# Changes to a minibinder against a Mut7-C domain-containing protein

The target was a bacterial ubiquitin Mut7-C domain-containing protein, or possibly one domain of it.

Target sequence: MEAHVQIKLFANLKKFLPETADRYPIAPGISVKDLLIQMQVPLEESKLIFVNGVKSAPEALLRGGERIGVFPPVGGG

Starting minibinder: SLEREKEELRQKIQTARDIINYLRENRAESISPRYLAKLEAALNDAERKVRAAEESPELRQDEAAFMAVKDSILRGLRRAIERNLEALANQ

The two are predicted to dock like this:
């Protein structure tokens, strides 16, 4: 069964954004980390993750319908 | 180069602005207006410091001094963001 999420990547992460970002297909039950690996987004650059506006861990599981935002580090570069 | 360091600073400030805008747009009902105000104040303070650094005659000629100021501004902004997000998680 295929589900979809909305993905926003910010700053230098935008270059990894797929054409289908507004309704990106996923297998239900994958983690945000799994999603980022699938999208080839560097995990070390995925500092701040939001799922439906709530700060979330990379281990958070997705079922479809979520809005995901990923930001790189602000400082300490 | 100094120009690359300035551009990196601007990019990092924009990242912080994007975080704050994202929170406002996506969690307005779940985020206390006080925490959003604190985040906005921290961003405004950082932006003021960036303008002062860019206008400084001393820093225009000294990349190492500019990098130190950049690191200080970004560290302060990062810590303010982290503190306010952590406080929200504990409510």
């Amino acid at each position: 069964m295929e589900a979809h999420v909305q993905i926003k990547l910010f700053a230098n992460l935008k270059k990894f954004l797929p054409e289908t970002a507004d309704r990106y297909p996923i297998a239900p039950g994958i983690s945000v980390k799994d999603l980022l690996i699938q999208m080839q987004v560097p995990l070390e650059e995925s500092k701040l993750i939001f799922v439906n506006g709530v700060k979330s861990a990379p281990e958070a599981l997705l079922r479809g319908g979520e809005r995901i935002g990923v930001f790189p580090p602000v400082g300490g570069g | 180069s100094l120009e690359r360091e300035k551009e990196e600073l601007r990019q990092k400030i924009q990242t912080a602005r994007d975080i704050i805008n994202y929170l406002r747009e996506n969690r307005a009902e779940s985020i206390s207006p006080r925490y959003l105000a604190k985040l906005e104040a921290a961003l405004n303070d950082a932006e003021r410091k960036v303008r002062a650094a860019e206008e400084s005659p001393e820093l225009r000629q000294d990349e190492a001094a500019f990098m130190a100021v950049k690191d200080s501004i970004l560290r302060g902004l990062r810590r303010a963001i982290e503190r306010n997000l952590e406080a929200l998680a504990n409510q």

Binding was never measured, and every structure and effect described here is a computed prediction.

## Round 1: Asp18→Glu/Ile19→Lys

For the binder in complex with the target, Asp18→Glu/Ile19→Lys was predicted to reduce affinity sharply. In the binder's helix 1, Asp18 had rested against the target's Phe10 and Phe71, and Ile19 against its Leu48 and Phe71. The variant could not be placed reliably. Burying a charged lysine on those hydrophobic strand residues was probably costly, although the longer acid may have contributed. The starting design remained the running best.

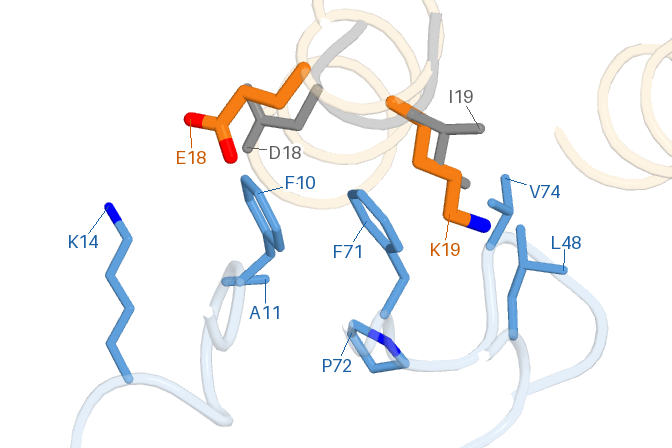
Asp18→Glu/Ile19→Lys laid onto the earlier pose near the target's Phe10, Leu48 and Phe71, with old side chains gray, new ones orange and target residues blue. Here and below, any dashes link polar atoms that lie close in one sampled model; the text goes by what most predictions agree on, which may be fewer bonds.

## Round 2: Leu74→Phe

In the computational screen, Leu74→Phe was predicted to weaken binding greatly. The binder's Leu74, in helix 4, had packed against the target's loop residue Gly75, which phenylalanine only grazed. Binder Ile81 settled onto target Val74, but binder Lys12 lost its hydrogen bond to the backbone of target Pro73. The rigid ring may have altered how this loop sat between the helices, and it was not kept.

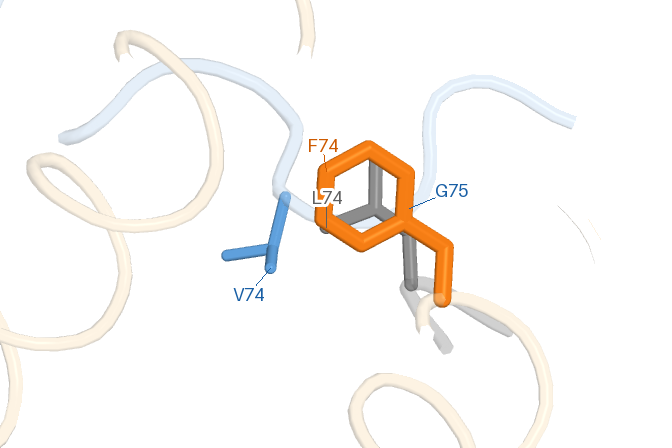
Leu74→Phe beside the target's Val74 and Gly75.

## Round 3: Tyr22→Phe

Following Tyr22→Phe, the binder was expected to bind less tightly, so tyrosine stayed. Either ring, projecting from helix 1, covered the target's Phe10, Phe50, Gly69 and Phe71, and phenylalanine also reached target Lys8. The contacts did not explain the loss, but since only the hydroxyl had been removed, a polar tip seemed useful here.

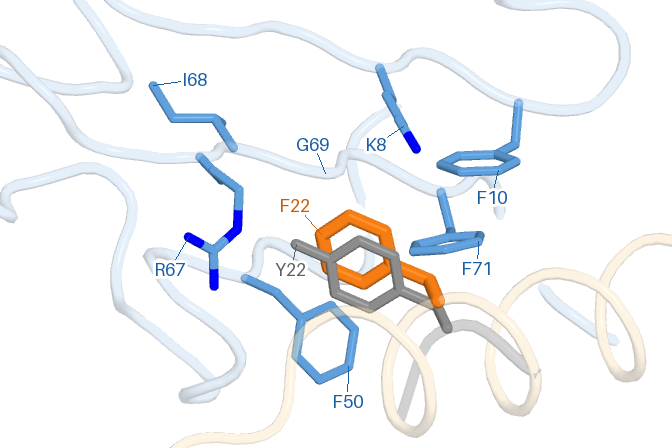
Tyr22→Phe among the target's Lys8, Phe10, Phe50, Gly69 and Phe71.

## Round 4: Arg27→Glu/Leu74→Ala/Leu77→Val/Ile81→Thr

The Arg27→Glu/Leu74→Ala/Leu77→Val/Ile81→Thr variant was modelled as strongly affinity-reducing and was dropped. No dependable complex emerged. The binder's loop residue Arg27 had made no lasting contact, whereas its Leu74, Leu77 and, marginally, Ile81 had lined the target's Val74 and Gly75. Shrinking all three plausibly stripped that loop of its hydrophobic support.

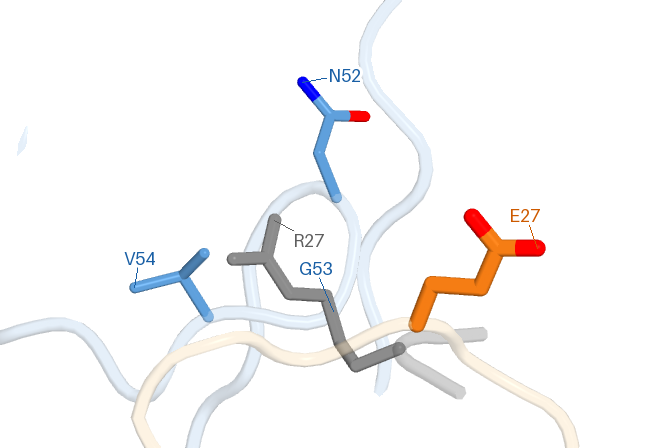
Arg27→Glu near the target's Asn52, Gly53 and Val54.

## Round 5: Ile19→Thr/Leu85→Phe

Ile19→Thr/Leu85→Phe was predicted to weaken binding severely, and neither change was kept. Both binder residues had leaned on the target's Leu48, with Ile19 also meeting its Phe71 and Leu85 its Phe50. The variant's position on the target was uncertain. Threonine may have been too polar for this patch, or phenylalanine too bulky.

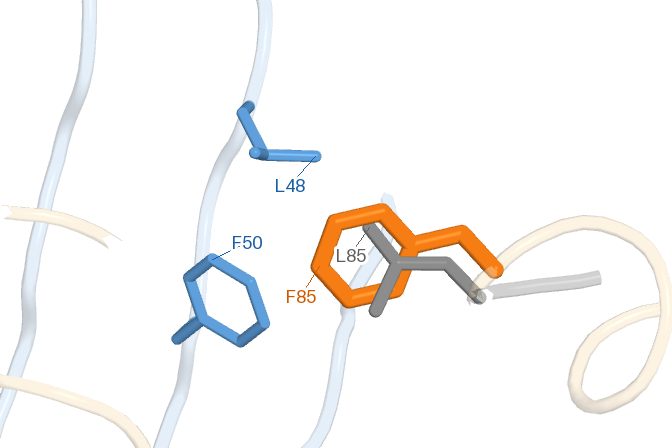
Leu85→Phe beside the target's Leu48 and Phe50.

## Round 6: Asp18→Trp/Ile19→Phe/Tyr22→Trp/Arg27→Phe

With Asp18→Trp/Ile19→Phe/Tyr22→Trp/Arg27→Phe, the binder was expected to hold far less tightly, and the set was discarded. Binder positions 18, 19 and 22 had all converged on the target's Phe71, while 27 had no stable partner. The prediction settled on no clear arrangement. Aromatic surfaces often welcome aromatic partners, but enlarging three neighbours at once probably overcrowded this one.

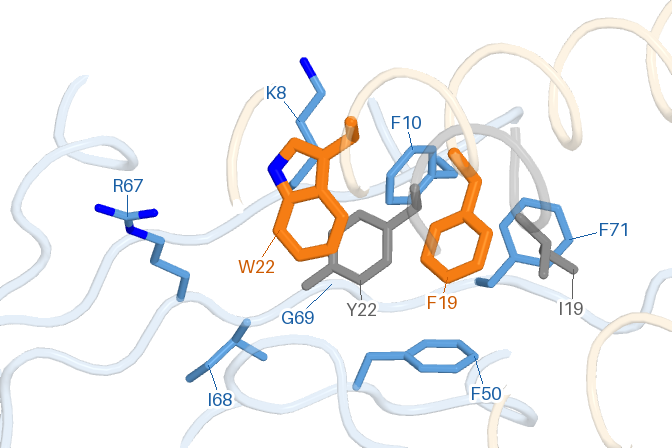
Tyr22→Trp/Ile19→Phe by the target's Phe10, Phe50 and Phe71.

## Round 7: Thr15→Glu/Ala46→Ile

Thr15→Glu/Ala46→Ile was computed to be strongly affinity-reducing and went no further. The binder's Thr15 had sat against the target's Pro72, while Ala46 in helix 2 had no consistent target contact. No trustworthy binding mode remained. A carboxylate would be a poor partner for a proline ring, though isoleucine could also have disturbed the binder's own packing.

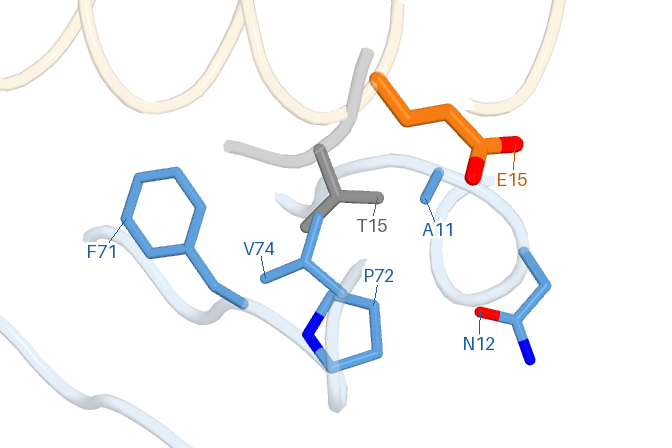
Thr15→Glu near the target's Ala11, Phe71, Pro72 and Val74.

## Round 8: Arg78→Gln

In the screen, Arg78→Gln was predicted to strengthen binding, and it became the running best. The arginine, in the binder's helix 4, had only brushed target Gly75. Glutamine packed against the target's Val74 and Gly75 and hydrogen-bonded to the backbone of both, as suits an amide facing exposed peptide groups.

Binder Thr15 also reached target Ala11, and binder Leu74 reached target Val74. The binder's Glu82 formed a salt bridge with the target's Lys47, perhaps helped by the removal of a nearby positive charge.

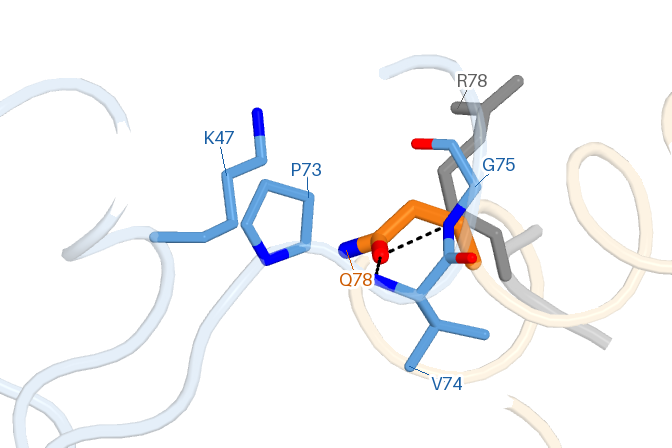
Arg78→Gln beside the target's Lys47, Val74 and Gly75.

## Round 9: Ile19→Val/Glu82→Phe

Following Ile19→Val/Glu82→Phe, the binder was expected to bind much less tightly than the running best, which stood. Valine still met the target's Leu48 and Phe71, while phenylalanine traded the salt bridge to target Lys47 for packing on Lys47 and Leu48. Binder Thr15 and Ala16 left target Val74, and binder Asn26 left target Gly53. The lost charge pair and a shifted helix 1 could both have mattered.

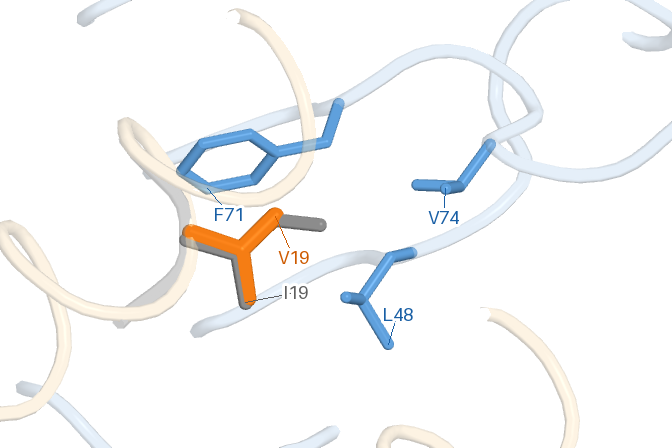
Ile19→Val near the target's Leu48, Phe71 and Val74.

## Round 10: Glu29→Val/Leu74→Ser/Arg75→Leu/Ile81→Ser

The Glu29→Val/Leu74→Ser/Arg75→Leu/Ile81→Ser variant was predicted to lose much affinity and was set aside. The binder's loop residue Glu29 had touched target Gly53, its Leu74 had packed on target Val74, and its Arg75 and Ile81 had made only glancing contacts. The new binder could not be docked with confidence. As in round 4, the loss of hydrophobic bulk at 74 and 81 was a likely contributor.

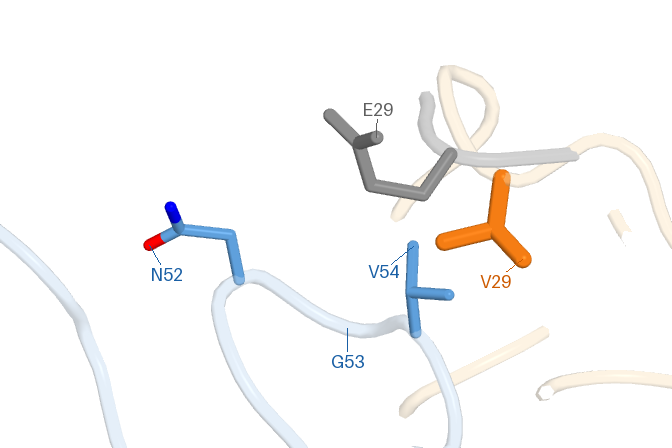
Glu29→Val laid onto the earlier pose near the target's Asn52, Gly53 and Val54.

## Round 11: Glu29→Asp/Leu74→His

Glu29→Asp/Leu74→His was predicted to weaken binding greatly and was not adopted. The shorter acid no longer reached target Gly53, and histidine lay on target Gly75 instead of Val74. Binder Lys12 and Gln78 lost their hydrogen bonds to the backbone of target Pro73 and Gly75, respectively, and binder Ala16 left target Val74. The resemblance to round 2 suggested that a ring at binder position 74 unsettled the target's loop.

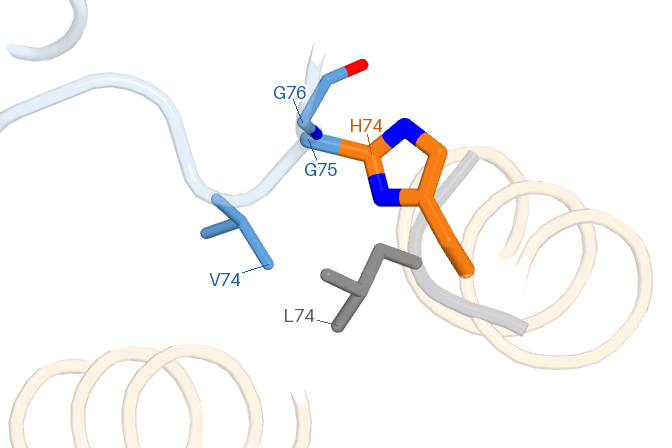
Leu74→His beside the target's Val74, Gly75 and Gly76.

## Round 12: Leu74→Phe/Leu85→Val

After Leu74→Phe/Leu85→Val, the binder was expected to bind far less tightly, leaving the running best unchanged. Phenylalanine stayed on target Val74, and valine kept target Lys55 while exchanging Leu48 for Phe50. Binder Tyr22 gained a hydrogen bond to the backbone of target Gly69, but binder Ile19 left target Leu48. Binder Lys12 moved its hydrogen bond from target Pro73 to Val74 and stopped packing there. Given round 2, phenylalanine was the likelier cause.

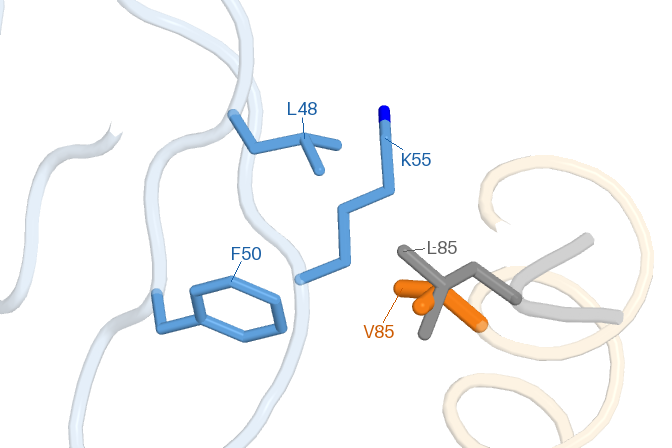
Leu85→Val among the target's Leu48, Phe50 and Lys55.

## Round 13: Glu29→Gln/Leu74→Phe

In the modelled complex, Glu29→Gln/Leu74→Phe was strongly affinity-reducing, and neither change was retained. Binder positions 29 and 26 both left target Gly53, which Arg27 took up, and binder Thr15 left target Ala11. Phenylalanine packed on target Val74 as leucine had, yet binder Lys12 again lost its bond to target Pro73. That loss had accompanied every ring tried at binder position 74.

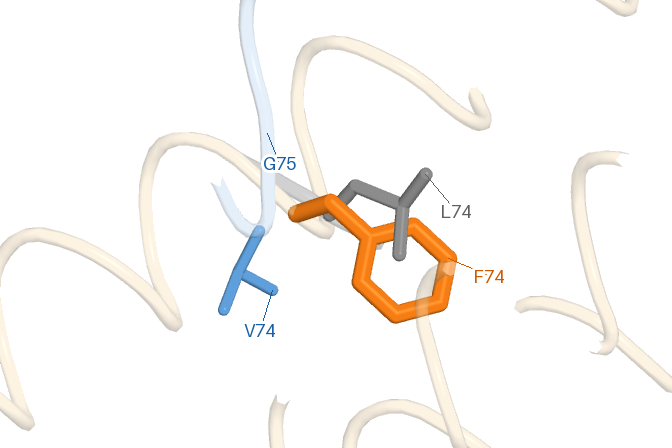
Leu74→Phe beside the target's Val74 and Gly75.

## Round 14: Ala16→Leu/Asn26→Asp/Leu77→Met/Leu85→Met

Ala16→Leu/Asn26→Asp/Leu77→Met/Leu85→Met was predicted to weaken binding greatly and was dropped. Aspartate turned a hydrogen bond with target Arg67 into a salt bridge and bonded to the backbone of target Gly53. Binder Met85 moved from target Leu48 to Phe50, and binder Tyr22 gained contacts with target Lys8 and the Gly69 backbone.

The target's Val74, however, kept binder Met77 but lost its packing with binder positions 16 and 74 and its hydrogen bond to Gln78. Losses around that valine apparently outweighed the gains elsewhere.

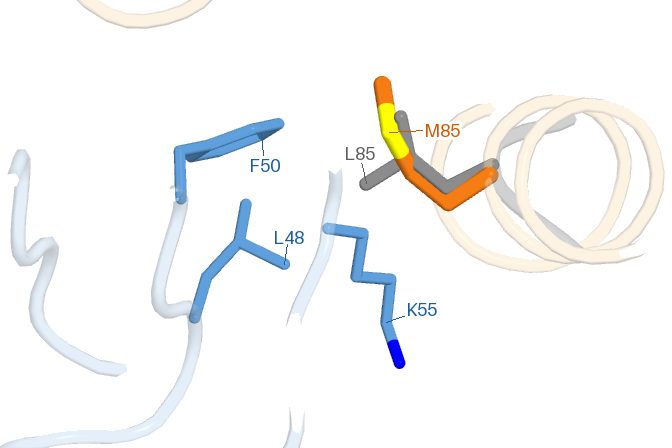
Leu85→Met among the target's Leu48, Phe50 and Lys55.

## Round 15: Leu85→Ala

Following Leu85→Ala, the binder was expected to bind about as tightly as the running best, which kept its place. Alanine touched the target's Phe50 and Lys55, where leucine had touched Leu48 and Lys55. Binder Tyr22 gained the hydrogen bond to the backbone of target Gly69, and binder Asn26 left target Gly53. A large side chain at 85 therefore seemed dispensable.

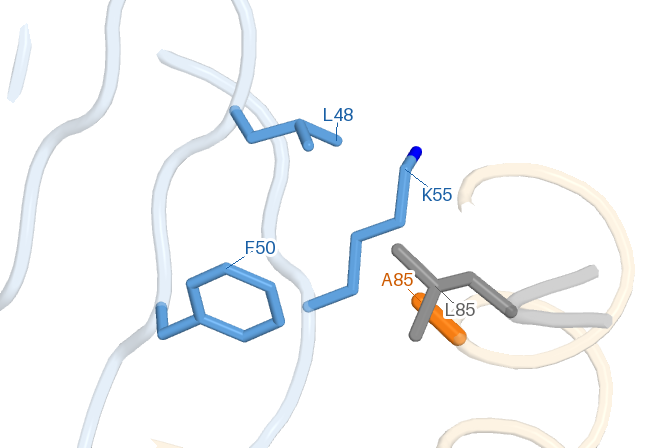
Leu85→Ala among the target's Leu48, Phe50 and Lys55.

## Round 16: Leu85→Ala/Glu86→Asp

The Leu85→Ala/Glu86→Asp variant was predicted to be affinity-enhancing and became the running best. In helix 4, Glu86 had found no regular partner, whereas aspartate packed against the target's Lys55 and formed a salt bridge with it, alongside binder Ala85. Binder Tyr22 again bonded to the backbone of target Gly69, while a few peripheral contacts shifted or disappeared.

Because alanine alone had been neutral, the gain pointed to aspartate, whose shorter chain may hold the charge in place better. Whether it needed the neighbouring alanine was untested.

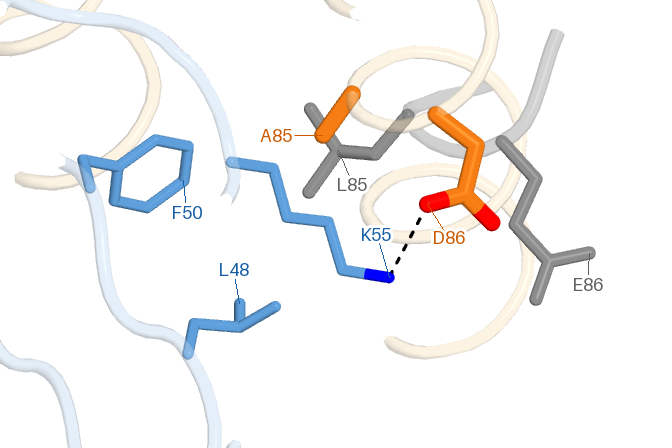
Leu85→Ala/Glu86→Asp near the target's Leu48, Phe50 and Lys55.

## Round 17: Leu23→Pro/Arg75→Lys/Leu77→Phe/Ala85→Ser

In the screen, Leu23→Pro/Arg75→Lys/Leu77→Phe/Ala85→Ser was predicted to weaken binding severely and was not carried forward. These binder positions had contacted the target's Phe50, Gly76, Val74 and Lys55, respectively, and the variant yielded no reliable complex. Proline, which cannot donate a backbone hydrogen bond, may have distorted helix 1, though the ring at 77 could also have crowded target Val74.

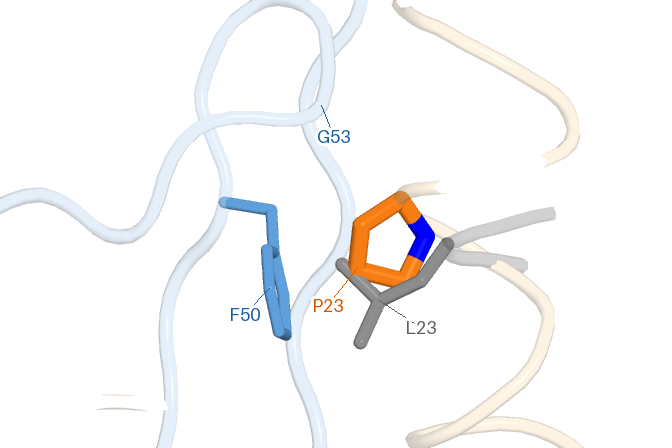
Leu23→Pro near the target's Phe50 and Gly53.

## Round 18: Lys38→Arg/Asn44→Ser/Gly76→Asp/Leu88→Met

With Lys38→Arg/Asn44→Ser/Gly76→Asp/Leu88→Met, the binder was expected to bind more tightly, and all four changes joined the running best. None of these positions, in the binder's helices 2 and 4, held a steady target contact before or after, and binder Arg27 merely lost touch with target Gly53. The contacts did not account for the gain. Replacing a glycine may have steadied helix 4, but no change was tested separately.

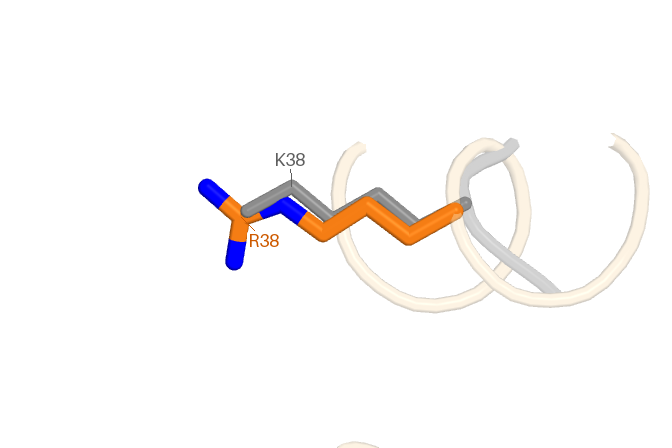
Lys38→Arg on the binder, with no target residue close enough to be drawn.

## Round 19: Ile19→Phe

Ile19→Phe was predicted to be a strongly affinity-reducing change and was not kept. The ring retained the target's Leu48 and Phe71 and added its Phe50. However, binder Ala16 and Leu74 both left target Val74, and binder Gln78 left target Lys47. The extra bulk probably wedged the partners apart, costing more than the new aromatic contact returned.

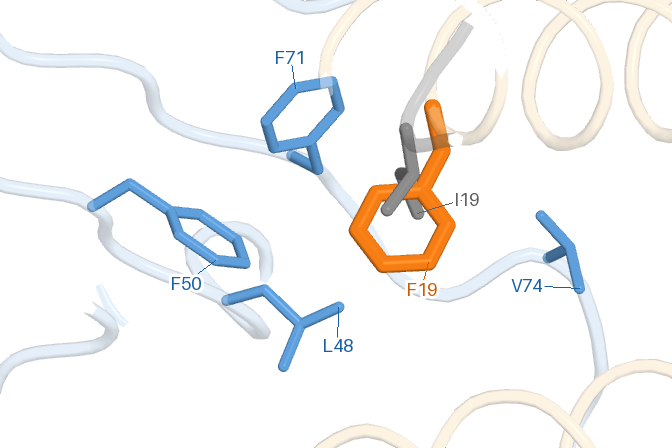
Ile19→Phe among the target's Leu48, Phe50, Phe71 and Val74.

## The final design

The overall best came from round 18 and carried Lys38→Arg/Asn44→Ser/Gly76→Asp/Arg78→Gln/Leu85→Ala/Glu86→Asp/Leu88→Met. It was predicted to bind far better than the starting design, with a confidently modelled interface.

Final sequence: SLEREKEELRQKIQTARDIINYLRENRAESISPRYLARLEAALSDAERKVRAAEESPELRQDEAAFMAVKDSILRDLQRAIERNADAMANQ

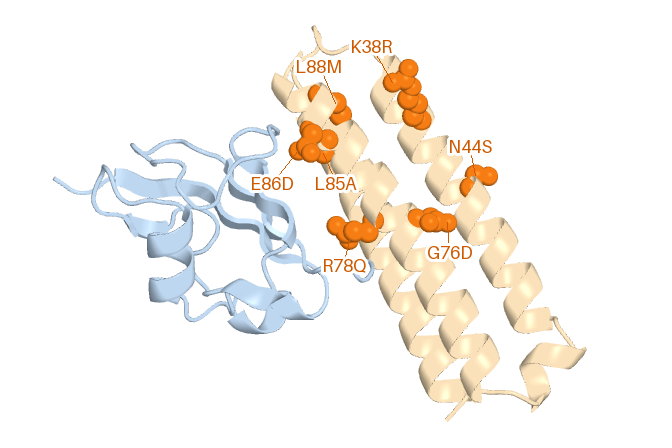
The final complex, with the target pale blue, the binder pale orange and the side chains that differ from the start shown as orange spheres.

## What this target wants from a binder

The predictions favored a close fit of helix 1 to the target's hydrophobic strand residues Phe10, Leu48, Phe50 and Phe71. Binder position 19 did best as isoleucine and 22 as tyrosine, whose hydroxyl may explain the bond to the backbone of target Gly69. Binder Asp18, Leu23 and Asn26, the last bonded to target Arg67, completed this face, though none was varied alone.

Around the target's Pro72 to Gly75 loop, the predictions favored compact or aliphatic binder side chains, namely Thr15, Ala16, Leu74 and Leu77, with Lys12 and Gln78 bonding to the loop's backbone. They also favored acids at binder positions 82 and 86, paired with the target's Lys47 and Lys55, while alanine sufficed at 85.

The clearest things to avoid were rings at binder positions 19 and 74 and removal of the hydroxyl at 22. Combinations that put polar residues at hydrophobic contacts, or proline in helix 1, also fared poorly. New contacts generally brought no predicted benefit when they came at the expense of the hold on the target's Pro73 and Val74.